The target is a cyclophilin-like domain-containing protein: MSLALIINGTTLHVTLANNSSAEELKKKLSSGNVTINMKDYSNFEKVGDLGFSLPTNDEDIHTDFGDLILYEGHYFVIYYDKNHWNFTKIGKIQNISQNELKKLLGSGNVTVTLKLGSN

The starting binder is a nanobody, numbered sequentially along its chain: QLQLVETGGGLVKPGGSLRLSCVVSGFTIIDRIVAWVRQAPGKELEWVSSIYALNGATYYEDSVKGRFTISTDNAKNTLYLQMSSLKPEDTAVYYCARQKSNSFFLPNEFDHWGQGTQVTVSS

This is the structural model for those sequences.
Amino acid sequence: MSLALIINGTTLHVTLANNSSAEELKKKLSSGNVTINMKDYSNFEKVGDLGFSLPTNDEDIHTDFGDLILYEGHYFVIYYDKNHWNFTKIGKIQNISQNELKKLLGSGNVTVTLKLGSN
Amino acid sequence: QLQLVETGGGLVKPGGSLRLSCVVSGFTIIDRIVAWVRQAPGKELEWVSSIYALNGATYYEDSVKGRFTISTDNAKNTLYLQMSSLKPEDTAVYYCARQKSNSFFLPNEFDHWGQGTQVTVSS
């Protein structure tokens, strides 16, 4: 079960978590792609509002680069360094190094698009 | 029990330097965002600087950038603020505090505070 995450014209493959949050996101994407304007916070996380709410499945988790997180039901978070908190995991970006992800995301703001993957 | 205990305040002349320490017990400093917050007489609390030792992230209020450096000694569970080029405007009680959440994008809310240490910058 997968999504595509598009950043600056590059398509990344995302393995979805097995939870209701990821399933509802997948249902939302069947109605169209979601574009998220994201801000950078302290060089380890990009954060943007989905524009809609998803059910939460918060757990105490350690995140690292490539982890995709739902925070408080409507914040979409891309981690490109470590964190530890009570988060809902949405999925993980596959087949990318931390340095490649940092370069692709760039410094500052970035706009990303979520779409259904081709399985 | 959670405790944060500041030391290192004192009287210093303009242009001088001072190093504040905050010894933390009851939690491991690497696991949480910790901060320095100050209050000048009759003024509101002003956030100064934050650090997340887990990934090395630091952040500074604009007026202290280049003059203040936040750091930790994780083995001693201790937070530091190195202050240089001190100005009379830096006169305040300095508190160390633990941020309620582990993200910099939400409002800075603090759930535990030290008692504060006085810094006075005067001729």

All structures here are computer models, and the binding effects are predicted from them, not measured.

## Design 1: Positions 54, 104 and 106

How does Leu54Glu/Phe104His/Leu106Phe in the binder change binding? It erodes predicted binding, so the starting design remains the baseline.

Originally, Leu54 in CDR2 rests against the target's Lys82 and Asn83. In CDR3, Phe104 meets the target's Ser42 and Phe44, and Leu106 meets its Tyr71. The variant cannot be placed reliably, and no single replacement can be blamed.

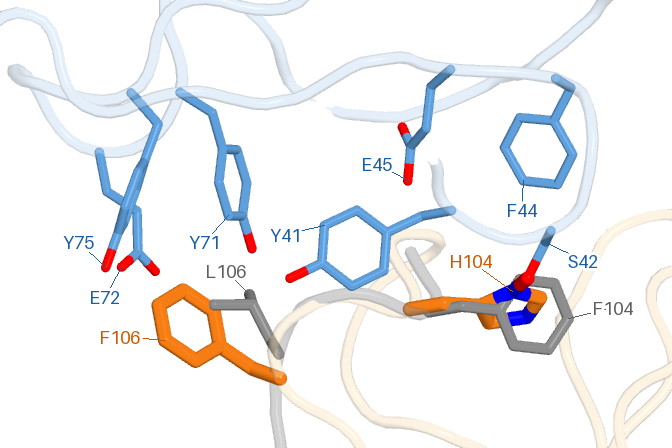
Phe104His/Leu106Phe near target Phe44 and Tyr71, with old side chains gray, new ones orange and target residues blue. Here and below, any dashes link polar atoms that lie close in one sampled model; the text follows the consensus of the predictions, so the two can differ.

## Design 2: An amide at 54

Is Leu54Asn worth synthesizing for tighter binding? No, it is predicted to bind worse.

Asparagine is close to leucine in size but polar, so it may sit less well against the carbon portions of the target's Lys82 and Asn83. The model gives no dependable pose to confirm this.

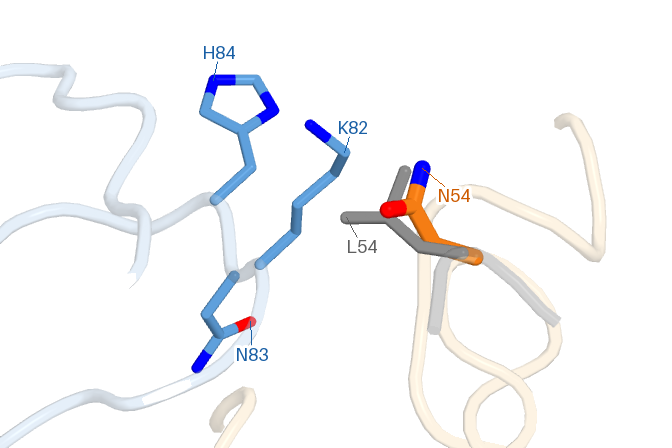
Leu54Asn beside target Lys82, Asn83 and His84.

## Design 3: An acid at 54

Does Leu54Asp affect binding? It seems to: modeled binding weakens.

An acid might look like a natural partner for the target's Lys82, yet no convincing complex emerges. Both polar replacements tested alone fall short, suggesting that leucine's nonpolar surface is what counts.

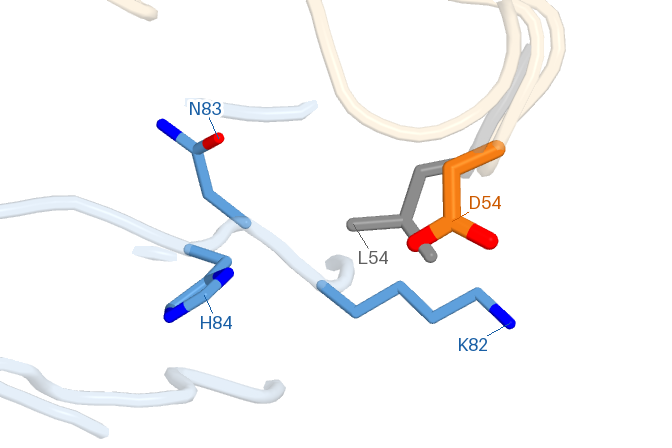
Leu54Asp beside target Lys82, Asn83 and His84.

## Design 4: Lysine at 55

Is complex formation favored or disfavored by Asn55Lys? It is strongly disfavored in the prediction.

The binder's Asn55 touches the target's Phe44 and Asp81 and hydrogen-bonds to its Lys82 backbone. A long, charged lysine may fit poorly where a short side chain sits so close, though the variant's placement is uncertain.

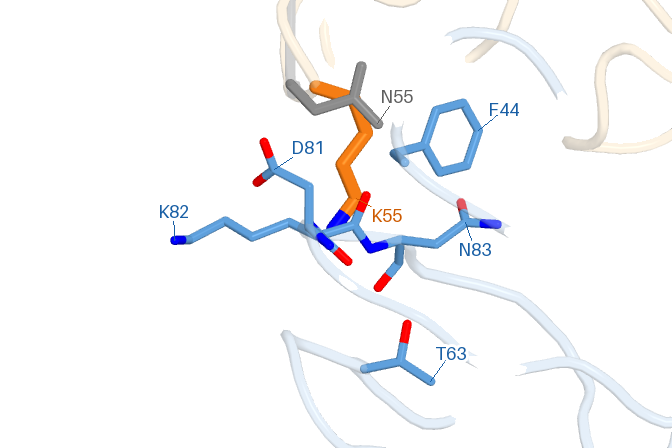
Asn55Lys laid onto the earlier design's pose, near target Phe44, Asp81 and Lys82.

## Design 5: Leucine at 103

What does Ser103Leu do to binding? It boosts predicted binding, and this design becomes the baseline.

Serine's hydrogen bond to the target's Glu45 gives way to leucine packing against the target's Tyr71, Trp85 and Phe87. Covering these aromatic rings plausibly repays the lost bond.

Elsewhere, binder Tyr59 gains packing and a hydrogen bond with target Ser42, and binder Phe105 reaches target Glu45. Binder Ala57 leaves target Phe44, and binder Phe104 loses its backbone hydrogen bond to Glu45.

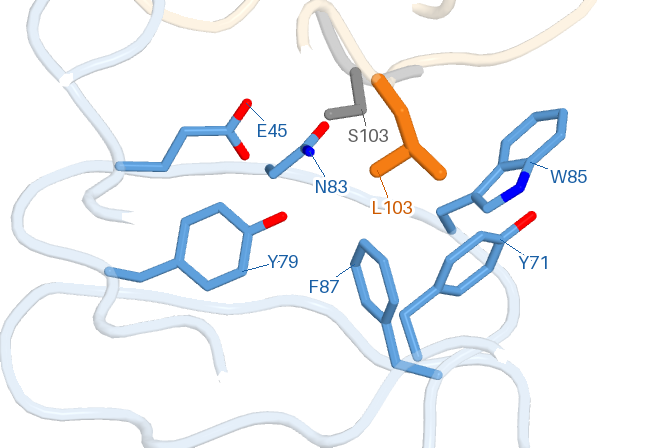
Ser103Leu among target Glu45, Tyr71, Trp85 and Phe87.

## Design 6: Tryptophan at 102

Would Asn102Trp be worth making for a tighter complex? No, it is expected to bind far worse.

The binder's Asn102 lies against target Trp85, hydrogen-bonds to the backbone of target His84, and bonds through its own backbone to target Asn83. Bulky tryptophan probably disrupts this close polar fit, and the model settles on no trustworthy alternative.

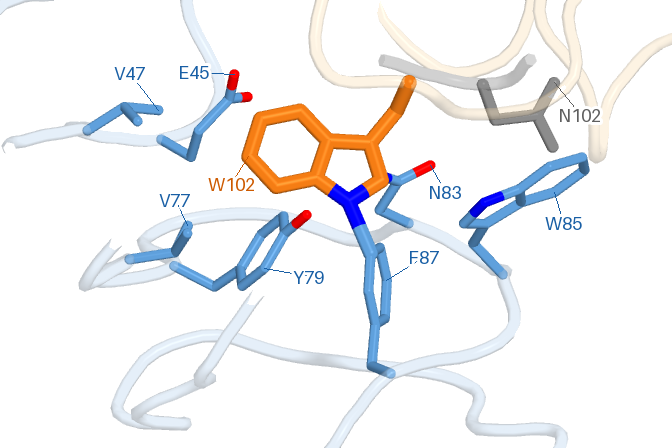
Asn102Trp near target Tyr79, Asn83, Trp85 and Phe87.

## Design 7: Leucine at 105

Does Phe105Leu make a difference to binding? Apparently so: computed binding weakens.

The binder's Phe105 spans the target's Tyr41, Glu45, Val47, Tyr71 and Tyr75. Leucine loses Glu45 and Tyr71, while binder Leu103 slips off target Trp85. Binder Ala57 and Phe104 pick up contacts, but these seem insufficient to offset a smaller side chain on this largely aromatic patch.

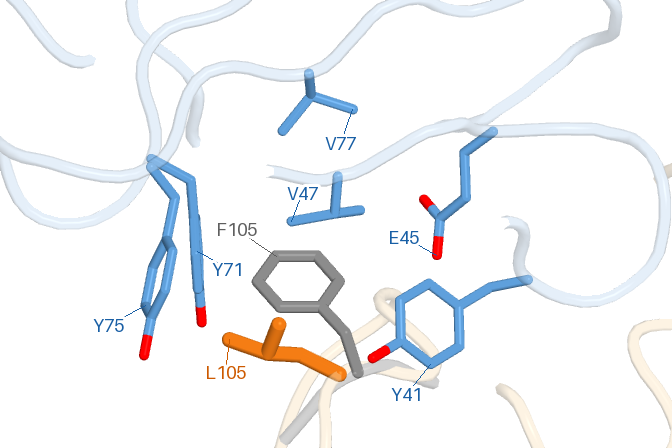
Phe105Leu among target Tyr41, Val47, Tyr71 and Tyr75.

## Design 8: Tyrosine at 107

Does Pro107Tyr favor or disfavor the complex? The prediction is that it favors it, so Tyr107 joins Leu103 in the baseline.

Neither residue at this CDR3 position touches the target steadily, and binder Phe105 even loses contact with target Tyr71. The contacts do not explain the gain, although removing proline could let the loop adopt a more suitable shape.

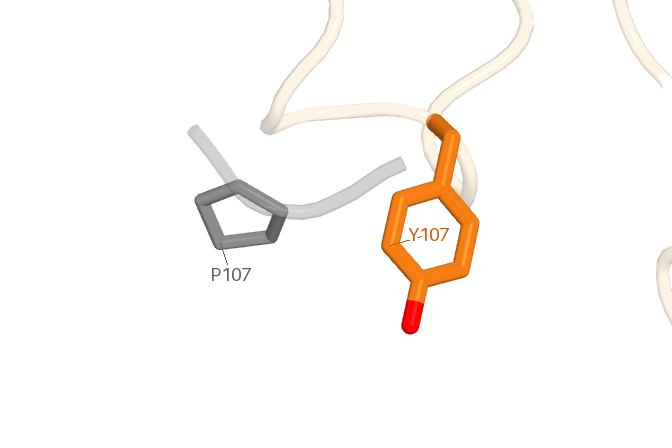
Pro107Tyr with the old binder laid onto the new pose and no target residue close enough to draw.

## Design 9: Positions 54, 58 and 105

How does binding respond to Leu54Asn/Thr58Ser/Phe105Leu? It erodes sharply in the model.

Asn54 loses leucine's hold on the target's Lys82 and Asn83. Ser58 preserves a backbone hydrogen bond to target Ser42. Leu105 still meets the target's Tyr41, Val47 and Tyr75, but lacks the backbone bond to its Glu45 that Phe105 makes in this baseline. The replacements at 54 and 105 each hurt earlier baselines, so their costs may combine.

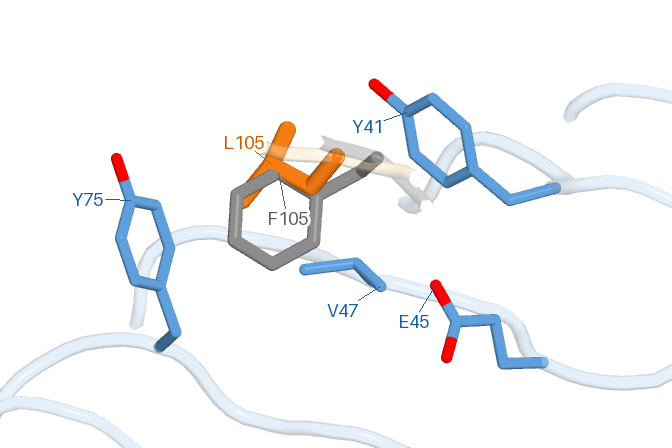
Phe105Leu near target Tyr41, Glu45, Val47 and Tyr75.

## Design 10: Threonine at 52

If tighter binding is the goal, does Tyr52Thr merit synthesis? No, its predicted binding is much worse.

The binder's Tyr52 lies against target Phe44 and Asn83, hydrogen-bonding to that asparagine and to the target's His84 backbone. Threonine only grazes Phe44. Its short, branched side chain probably cannot bring a polar group to either bonding partner.

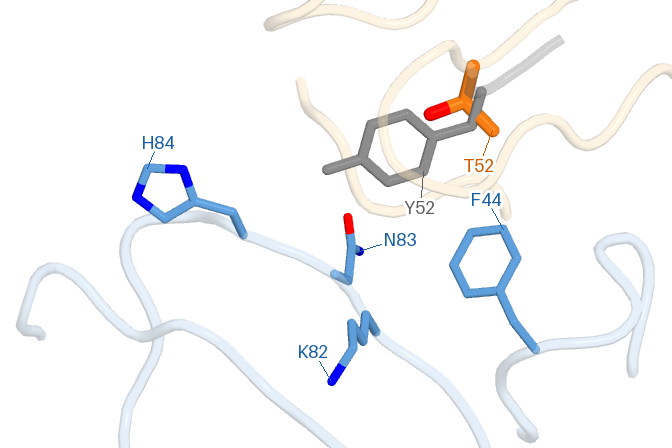
Tyr52Thr beside target Phe44, Asn83 and His84.

## Design 11: Positions 32, 58 and 105

Is binding affected by Arg32Asn/Thr58Asp/Phe105Arg? It appears to be: predicted binding weakens greatly.

Position 32 in CDR1 loses contact with target Trp85, and position 58 loses its backbone bond to target Ser42. Arg105 forms a salt bridge with target Glu72 but abandons the target's Tyr41, Glu45, Val47 and Tyr75. The new charge pair apparently cannot cover these losses, whose individual costs are not separable here.

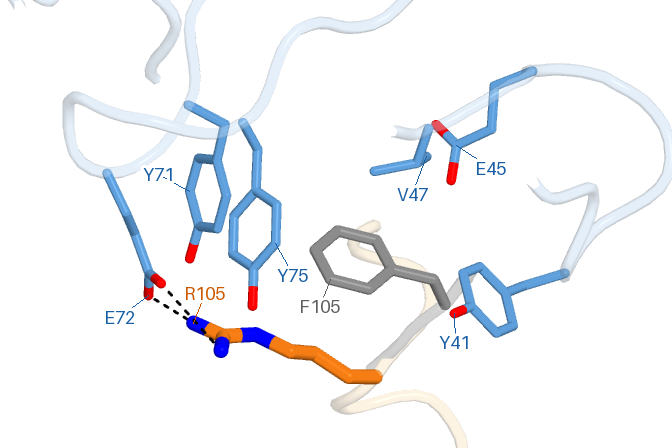
Phe105Arg near target Tyr41, Val47, Glu72 and Tyr75.

## Design 12: Phenylalanine at 102

Is association favored or disfavored by Asn102Phe? It is heavily disfavored, according to the model.

No reliable pose results, but phenylalanine cannot supply asparagine's side-chain hydrogen bond to the target's His84 backbone. Together with the tryptophan result, this suggests that the position needs a compact polar group, even beside the target's aromatic Trp85.

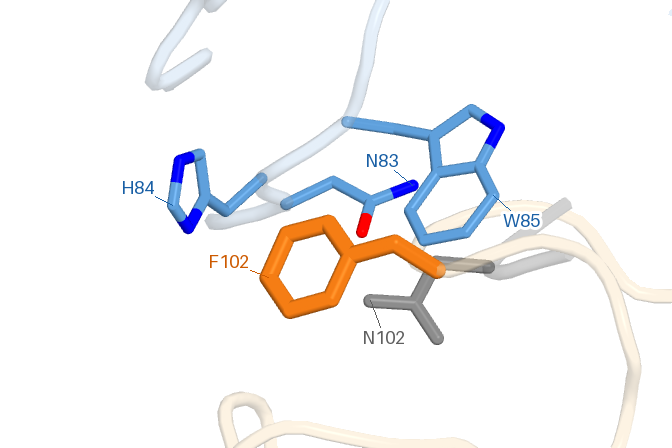
Asn102Phe laid onto the earlier design's pose, beside target Asn83, His84 and Trp85.

## Design 13: Tryptophan at 101

How does Ser101Trp alter binding? It severely erodes predicted binding.

Both serine and tryptophan touch the target's Trp85, so the contacts leave the drop unexplained. One possibility is that the much larger ring strains the binder's CDR3 loop.

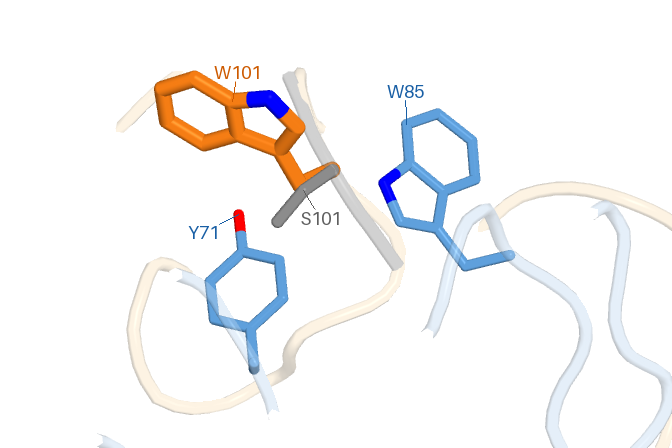
Ser101Trp near target Tyr71 and Trp85.

## Design 14: Positions 52, 55 and 109

Is Tyr52Asn/Asn55Ser/Glu109Arg worth synthesizing for higher affinity? Yes, probably: predicted binding improves, and all three replacements enter the baseline.

Asn52 gives up tyrosine's packing and its bond to target His84 but, unlike threonine, keeps a hydrogen bond to target Asn83. That bond may matter more than the ring. Ser55 rests against the target's Asp81 and Lys82, replacing asparagine's contact with target Phe44 and its bond to the Lys82 backbone.

Position 109 makes no lasting target contact before or after, while binder Phe105 regains target Tyr71. The credit belongs to the combination, since none of these replacements is tested alone.

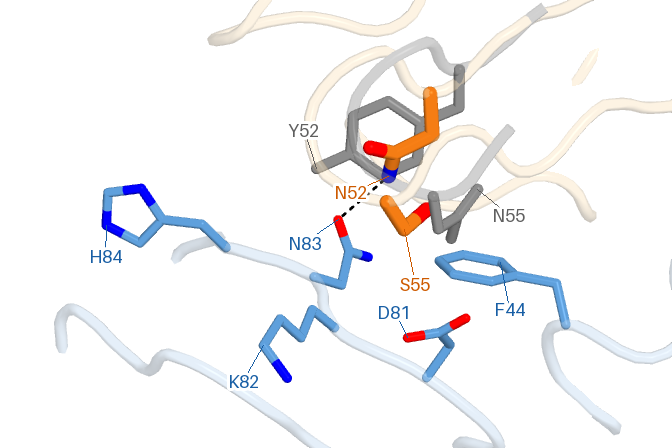
Tyr52Asn/Asn55Ser near target Phe44, Asp81, Lys82 and Asn83.

## Design 15: Proline at 104

Does Phe104Pro influence binding? It seems to: modeled binding becomes far weaker.

In the baseline, binder Phe104 covers the target's Ser42 and Phe44 and again has a backbone hydrogen bond to its Glu45. Proline lacks both the aromatic ring and a backbone NH, and it restricts loop shape. Any of these could matter, as the variant has no well-defined pose.

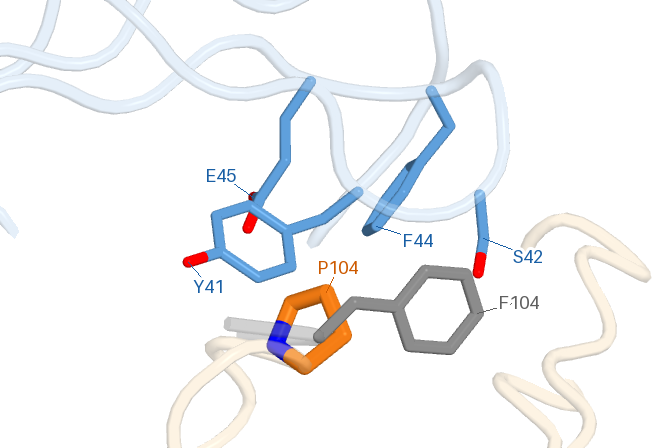
Phe104Pro beside target Ser42, Phe44 and Glu45.

## What this target wants

The best design carries Tyr52Asn/Asn55Ser/Ser103Leu/Pro107Tyr/Glu109Arg. Its interface is modeled with confidence, and it is predicted to bind far better than the start.

Its sequence is: QLQLVETGGGLVKPGGSLRLSCVVSGFTIIDRIVAWVRQAPGKELEWVSSINALSGATYYEDSVKGRFTISTDNAKNTLYLQMSSLKPEDTAVYYCARQKSNLFFLYNRFDHWGQGTQVTVSS

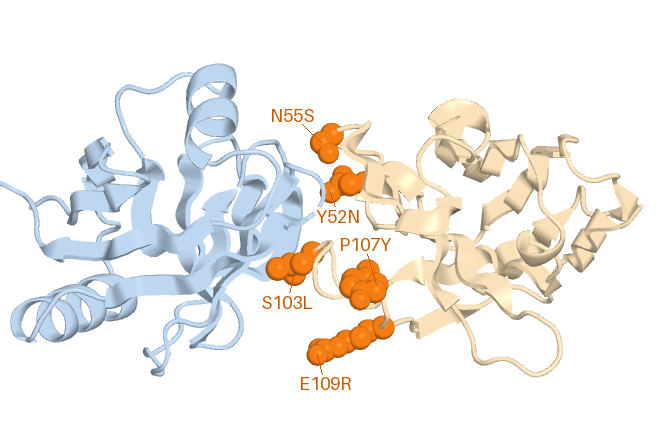
The final complex, with the target pale blue, the binder pale orange and side chains that differ from the start as orange spheres.

The predictions favor a hydrophobic CDR3 stretch across the target's aromatic strands. Binder Leu103 meets target Tyr71 and Phe87, binder Phe104 covers target Ser42 and Phe44, and binder Leu106 also touches Tyr71. At binder position 105, phenylalanine is preferred to leucine against the target's Tyr41, Val47, Tyr71 and Tyr75.

Along the target's Asp81 to Trp85, they favor mostly compact polar binder residues: Ser101, Asn102 and a side chain at 52 that can hydrogen-bond to target Asn83, with nonpolar Leu54 alongside. Asn52, Ser55 and Arg109 are supported only as a set, and Tyr107 appears to help indirectly.

In the binder, the predictions argue against large rings at 101 or 102, proline at 104, lysine at 55, threonine at 52, and asparagine or aspartate at 54.